Shaping a nanobody against a bacterial glutaredoxin

The surface this nanobody covers is a patch of loops and the edge of a helix, with a tryptophan, a pair of cysteines and several arginines. It belongs to a glutaredoxin family protein from Ignavibacteriota. Every verdict on binding here comes from a prediction, and the structures too are computed rather than measured.

The target sequence: MENITVYSTTWCGDCRRTKRFLNDRGISFEEIDIDQDPASAQRVIDWSGGRRVIPTIKIDCESKPAAVILHNPPLAALAEVLGL

The starting nanobody: QVQLQESGGGLVQAGGSLRLSCAASGHTSSLNTIGWFRQAPGKEREFVGAIDLDDGYISYADSVKDRFTISRDNAKNTVYLEMNNLKPEDTAVYYCAAADRRLHKDGGTGEFDYWGQGTQVTVSS

Predicted complex (target, then binder):
Amino acid sequence: MENITVYSTTWCGDCRRTKRFLNDRGISFEEIDIDQDPASAQRVIDWSGGRRVIPTIKIDCESKPAAVILHNPPLAALAEVLGL
Amino acid sequence: QVQLQESGGGLVQAGGSLRLSCAASGHTSSLNTIGWFRQAPGKEREFVGAIDLDDGYISYADSVKDRFTISRDNAKNTVYLEMNNLKPEDTAVYYCAAADRRLHKDGGTGEFDYWGQGTQVTVSS
């Protein structure tokens, strides 16, 4: 199925709302605190083209060769990508 | 432009308490996060805690979450850091920082845009 990773920080309001959205719908995800993980912070920056955007959501689908990377998406857009 | 001014630092004995203030002035209406950071001599600056100005949620670093409290007074445009049961390892310069939503149009508040000059807290044993 899908493997979801949420790149976030503890103080991020949009991150908290995104995690609540996923939890309310029973969707499992891994969480990475980029304040504690410099390599992940750099990946977030690289994916966005130079900005430390949070939350950044990486979605790996087993049936697809490349992950989808979302940069602080509106929750409706996240729902659409997840087929909700 | 936003200016942040910390106050309330000083010398305190271990086990004591201090309350720091961060007063924000200028174009503050687009600020969405105010945070506290600290830096001890020879160490990297570290996160202490922050308050989300949109919904009031408060987060803390694990090292301080049982001893420090963040609050705010919207009428005075001021955020406080109450530090209790202080330890010598809490000795540092404490900085107030703010994130401005206008400067982060694609995303959240991944970076802090404004920083105060810092206030010294020294905890003696």

Numbering runs sequentially along each chain, without an antibody scheme. At the start, binder F47, A50, S59 and F112 surround target W11. In CDR2, D52 and D55 form salt bridges with the target's helix, while CDR3 lies along target R51, R52 and N72. Mutations are always in the binder, and each candidate is compared with the parent sequence, the best design so far.

What happens with D55L and G110R? Computed binding goes down, and the candidate cannot be placed reliably on the target. Leucine cannot keep the salt bridges from D55 to target R16 and R17. The new arginine also puts positive charge where the binder's backbone hydrogen-bonds to target R52. Either could be responsible.

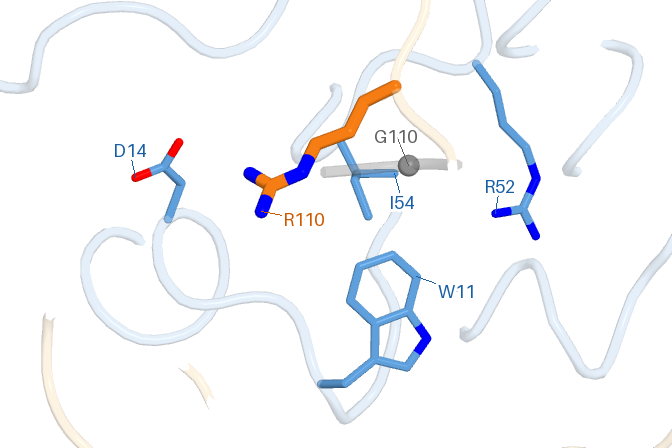
G110R near target W11, D14, R52 and I54, with the variant laid onto the earlier pose: old side chain gray, new one orange, target residues blue. Here and below, any dashes link polar atoms that lie close in one sampled model; the description keeps to bonds found in a majority of the models.

How do D52E and G108F fare? The pair is predicted to impair binding, leaving the pose uncertain. Glutamate keeps the charge that pairs with target R16 but holds it farther out. Phenylalanine adds a ring where glycine only grazed target D14, V53, I54 and N72, so fit may be the problem at either site.

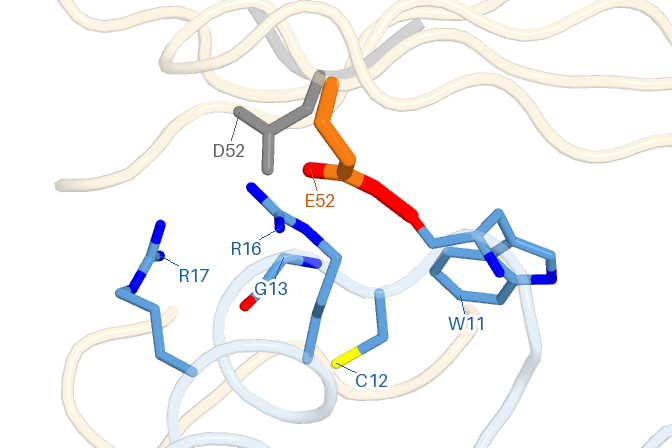
D52E beside target W11, G13, R16 and R17.

What about D52I with R101K? This is expected to be a weaker binder, and no dependable pose emerges. Isoleucine cannot form the salt bridge to target R16, while lysine preserves the potentially repulsive positive charge that CDR3 holds near target R17.

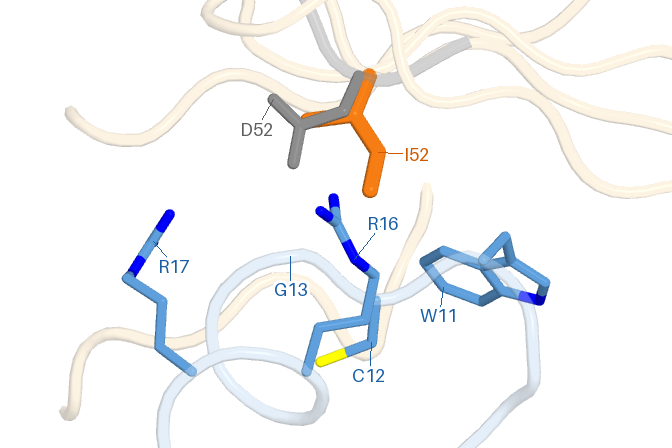
D52I with target W11, G13, R16 and R17.

Do D106E and F112W make a difference? Computed binding stays about level, so neither is kept, although the pose shifts. Binder residue 106 trades its salt bridge with target R51 for contact with P74. Where F112 lay against target W11, tryptophan hydrogen-bonds to that residue's backbone and touches G13. Binder D55 leaves target R16 and R17 and joins D52 in pairing with target R20. Gains and losses seem to cancel.

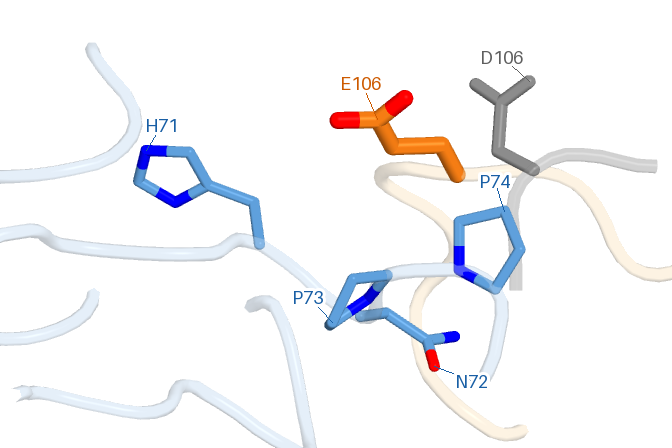
D106E near target H71, N72, P73 and P74, with the old binder laid onto the new pose.

What comes of D52N and S59T? Predicted binding hardly changes, and the parent sequence stays. Neutral asparagine gives up the salt bridge to target R16, and binder D55 loses its link to target R17. Threonine keeps serine's contact with target W11 and adds T10. The charge at 52 therefore looks dispensable, at least alongside this threonine.

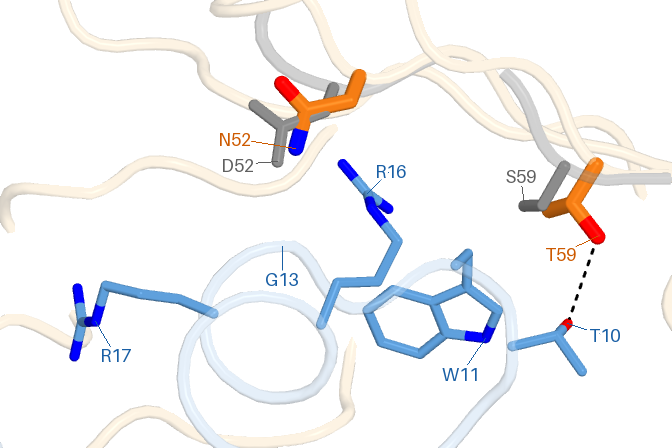
S59T and D52N with target T10, W11, G13, R16 and R17.

Where do D55W and G108R lead? Together they are expected to hurt, and the model settles on no clear arrangement. Tryptophan removes the acid facing target R16 and R17, while arginine fills a glycine position near target D14 and I54. The pairing cannot show which matters.

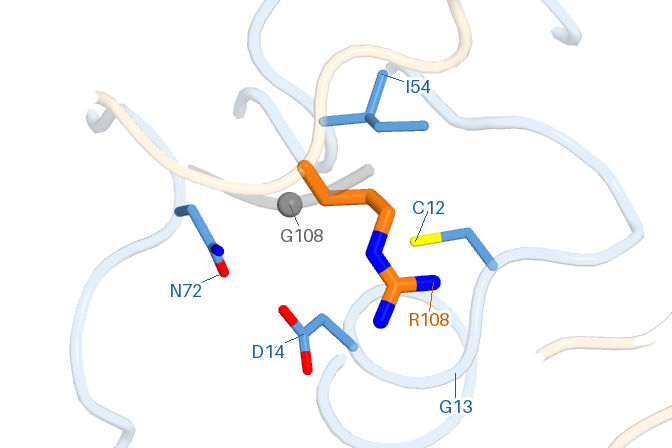
G108R among target C12, G13, D14, I54 and N72.

How does the set T33Y, Y57D, D106W and T109F do? It is predicted to diminish binding, with no trustworthy pose. It removes the tyrosine ring lying against target R16 and the acid paired with target R51. It also puts large rings in place of threonines that only skimmed target W11, too many changes to single out a cause.

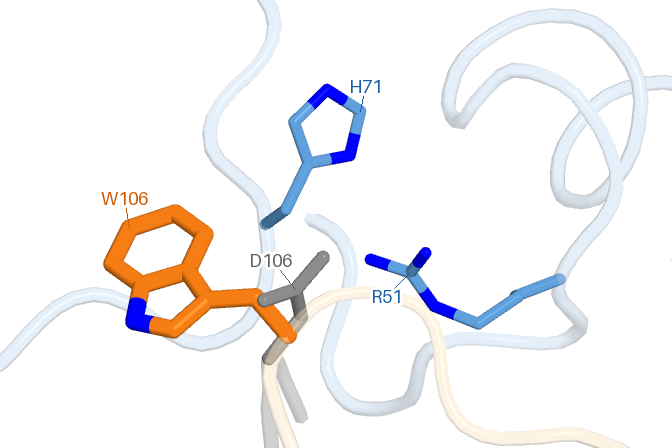
D106W near target R51 and H71, with the variant laid onto the earlier pose.

What is the effect of R101Y and F112I? Computed binding goes down and the placement becomes unreliable. Removing positive charge near target R17 sounds useful, but the candidate also loses the aromatic ring against target W11. A branched isoleucine may be a poor substitute for that flat surface.

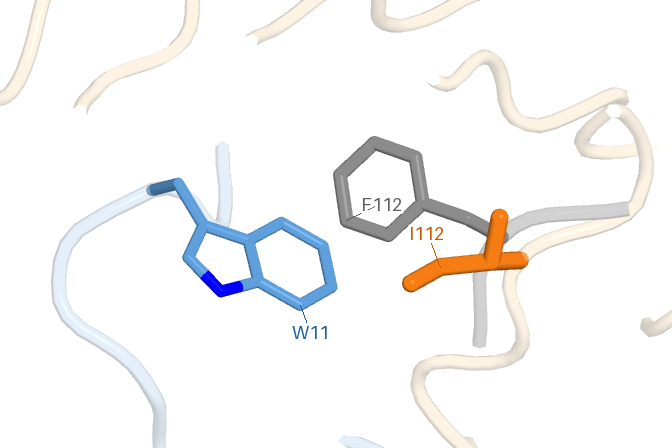
F112I beside target W11, with the variant laid onto the earlier pose.

And Y57L with T109F? The candidate is expected to be a weaker binder, its pose unresolved. Leucine lacks the aromatic face that tyrosine offers target R16, a natural partner for arginine. Phenylalanine may also be too large for a spot where threonine lightly touched target W11 and I54.

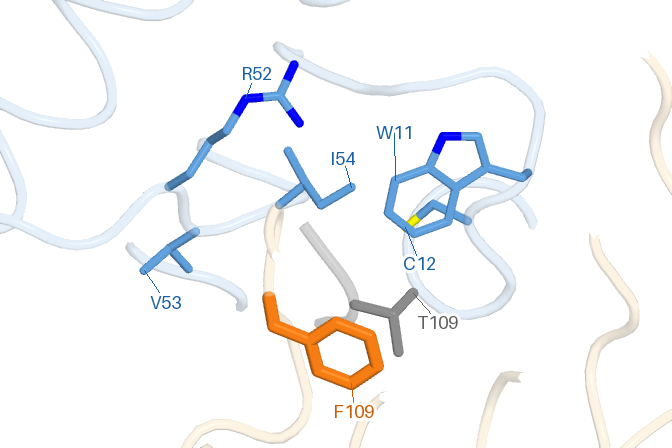
T109F among target W11, C12, R52, V53 and I54.

Do S59N and G108S change anything? They are expected to make little difference and are dropped. Asparagine swaps serine's contact with target W11 for contact and a hydrogen bond with T10. Serine at 108, much like glycine, only brushes target V53, I54 and N72.

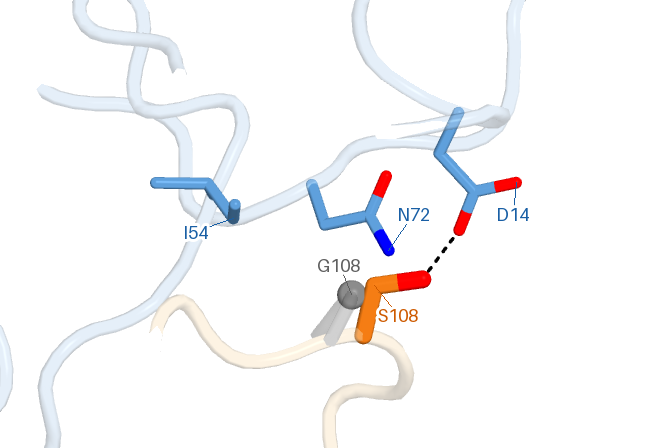
G108S near target D14, I54 and N72.

What do T109F and G110L bring? They are predicted to impair binding, and no convincing complex forms in the model. Both add bulk beside the binder's backbone hydrogen bond to target R52, and may crowd that close approach. Every candidate with T109F has lost ground, though always with other mutations.

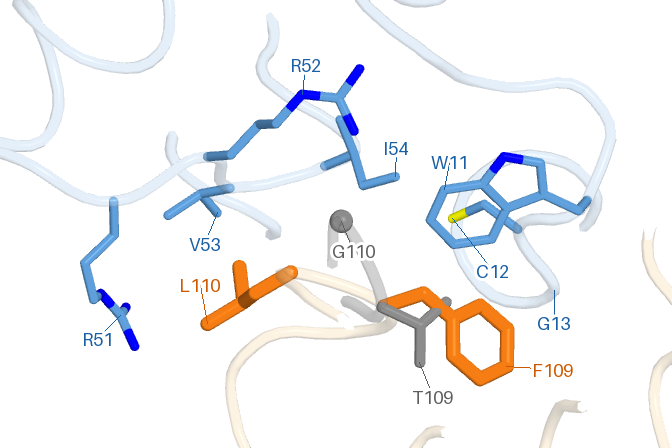
G110L and T109F with target W11, R51, R52, V53 and I54.

How about S59G, K105P, G107M and G108R together? Computed binding goes up, and this becomes the parent sequence. Methionine replaces a backbone hydrogen bond to target N72 with hydrophobic contact against V53. Binder R108 now pairs backbone to backbone with target I54. G59 largely lets go of target W11, and position 105 makes no lasting contact before or after.

Elsewhere, binder T33 meets target W11 and binder F47 meets target D35. Binder D52 trades its salt bridge to target R16 for a hydrogen bond to the G13 backbone, and binder D55 loses target R17. No single mutation can take the credit, but G108R is evidently acceptable here, which casts suspicion on D55W in their earlier pairing.

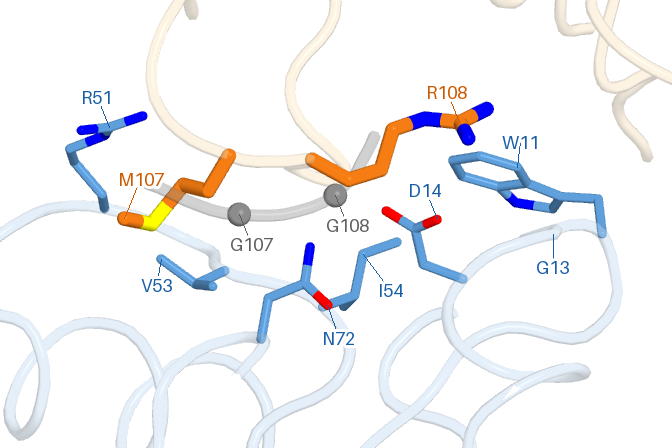
G108R and G107M with target D14, R51, V53, I54 and N72.

What follows from N32Y and T33G in CDR1? They are predicted to boost binding and are carried forward. Tyrosine settles against target W11, where asparagine had no consistent contact, while glycine gives up most of threonine's contact there. The smaller neighbor may make room for the ring. Binder D52 regains target R16 and binder A61 reaches target Q36, although the hydrogen bonds from binder R108 and E111 to the target's backbone drop out.

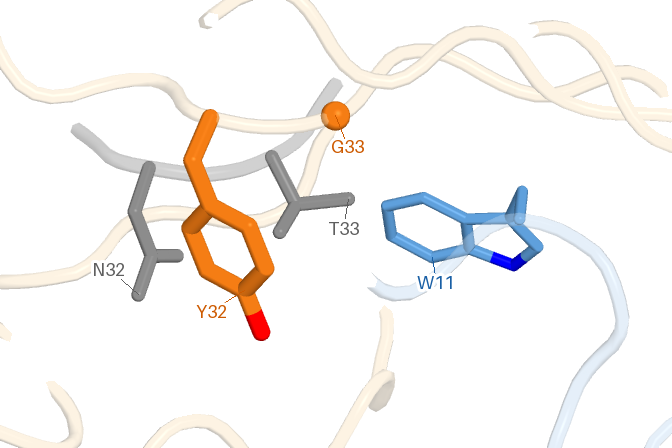
T33G and N32Y beside target W11.

How do D55Q and T109I compare with this parent sequence? Computed binding goes down sharply, and the pose is no longer dependable. Glutamine is polar but lacks the charge for the salt bridge to target R16. Binder T109 by now rests against target R52 and hydrogen-bonds to it through the backbone, a close fit that the larger isoleucine might disturb.

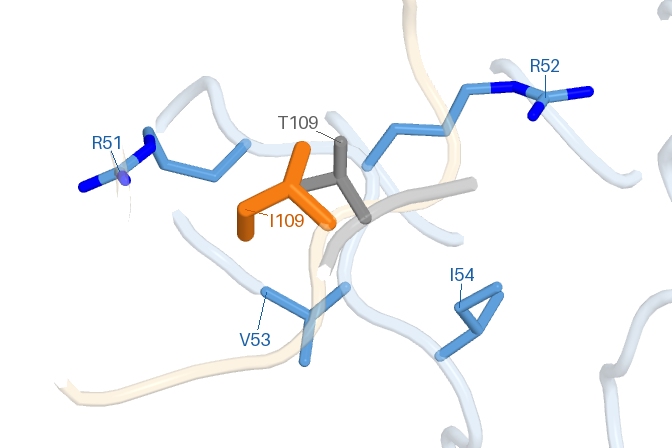
T109I near target R51, R52, V53 and I54.

What of Y57R and T109A? This is expected to be a much weaker binder, with no reliable placement. Binder Y57 lies against both target W11 and R16, and arginine would bring like charge to the latter. Alanine, meanwhile, offers less surface to target R52 than threonine did.

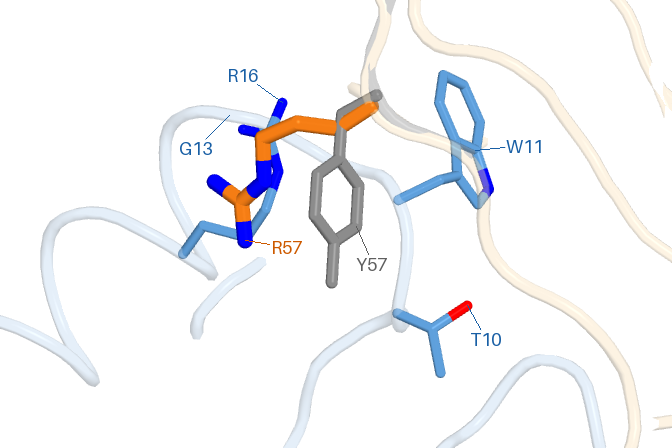
Y57R near target T10, W11, G13 and R16, with the variant laid onto the earlier pose.

What happens when A50L joins D55Q? The combination is expected to hurt badly, leaving the complex ill defined. The small alanine sits directly against target W11, where leucine may not fit, and the acid facing target R16 is gone again. Every replacement of D55 has come with a predicted loss, though none was tried alone.

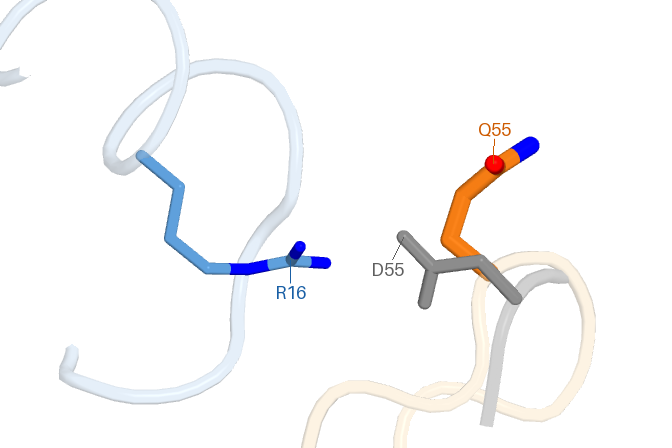
D55Q beside target R16, with the variant laid onto the earlier pose.

How do A99V and T109V turn out? They are predicted to improve binding, and both enter the parent sequence. Valine is about threonine's size, with a methyl in place of the hydroxyl. At 109 it keeps contact with target R52 and adds the hydrophobic V53, though the backbone hydrogen bond is no longer seen. Position 99 just grazes target W11 either way. Binder D52 gains contact with target W11, and binder R108 with target C12 and D14. The contacts point toward 109, but the mutations were not separated.

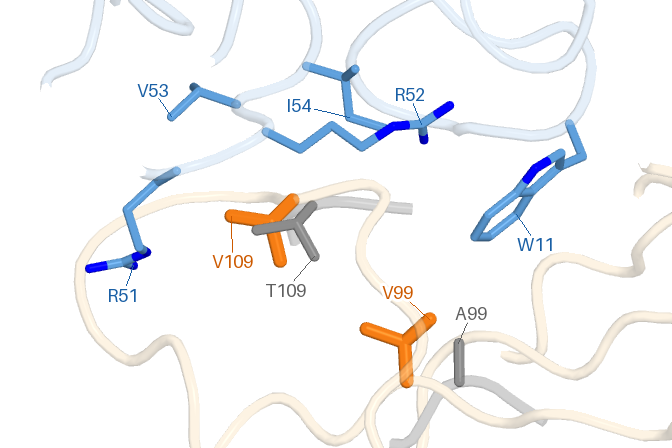
T109V and A99V with target W11, R51, R52, V53 and I54.

What do R108Y and G110S do? They are predicted to diminish binding greatly. Tyrosine keeps arginine's contacts with target C12 and D14 and its backbone bond to I54, which this parent sequence has regained. It also hydrogen-bonds to the target's G13 backbone and removes like charge near R17. Serine keeps glycine's backbone bonds to target R52, adding a side-chain bond there and contact with I54. These contacts do not explain the drop.

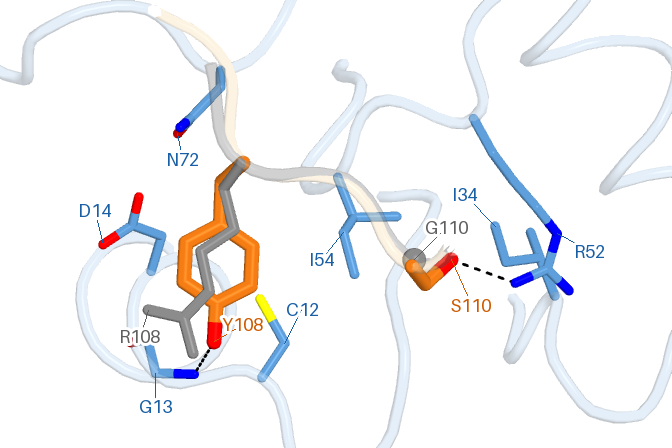
R108Y and G110S with target C12, G13, D14, R52 and I54.

And what about Y57L with G59T? Computed binding goes down steeply, and the model finds no firm pose. Leucine removes the ring against target W11 and R16, while threonine adds bulk where glycine skimmed target T10 and W11. Threonine at 59 was tolerated in an earlier background, so Y57L is the likelier cause.

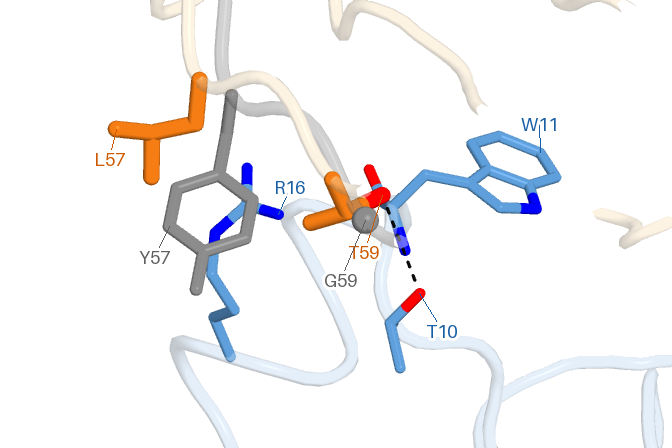
Y57L and G59T near target T10, W11 and R16, with the variant laid onto the earlier pose.

The best design overall carries N32Y, T33G, S59G, A99V, K105P, G107M, G108R and T109V. It is expected to be a much stronger binder than the start, although its modelled interface is only moderately confident.

Its sequence: QVQLQESGGGLVQAGGSLRLSCAASGHTSSLYGIGWFRQAPGKEREFVGAIDLDDGYIGYADSVKDRFTISRDNAKNTVYLEMNNLKPEDTAVYYCAAVDRRLHPDMRVGEFDYWGQGTQVTVSS

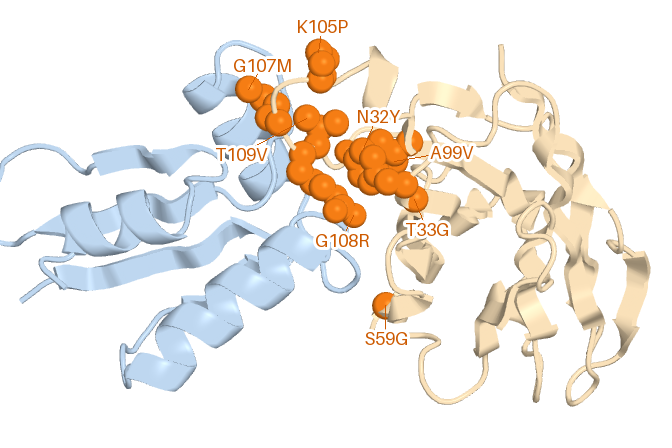
The whole final complex, with the target pale blue, the binder pale orange and side chains that differ from the start as orange spheres.

What does this target want from a binder? The predictions favor enclosing target W11 with aromatic rings at binder positions 32, 47, 57 and 112, with small residues nearby at 33, 50 and 59. Facing target R16, they favor aspartate at 55 and tyrosine at 57, while 52 accepts a short polar side chain, aspartate or asparagine. Along target R51 to I54, they favor a CDR3 that combines backbone hydrogen bonds with hydrophobic contact: methionine at 107, arginine at 108, valine at 109 and glycine at 110.

The predictions disfavor removing the acid at 55 or the rings at 57 and 112, placing aromatics at 108 or 109, and adding any of the side chains tried at 110. Since mutations always came in groups, these preferences are inferences, firmest where the same pattern recurs with different partners.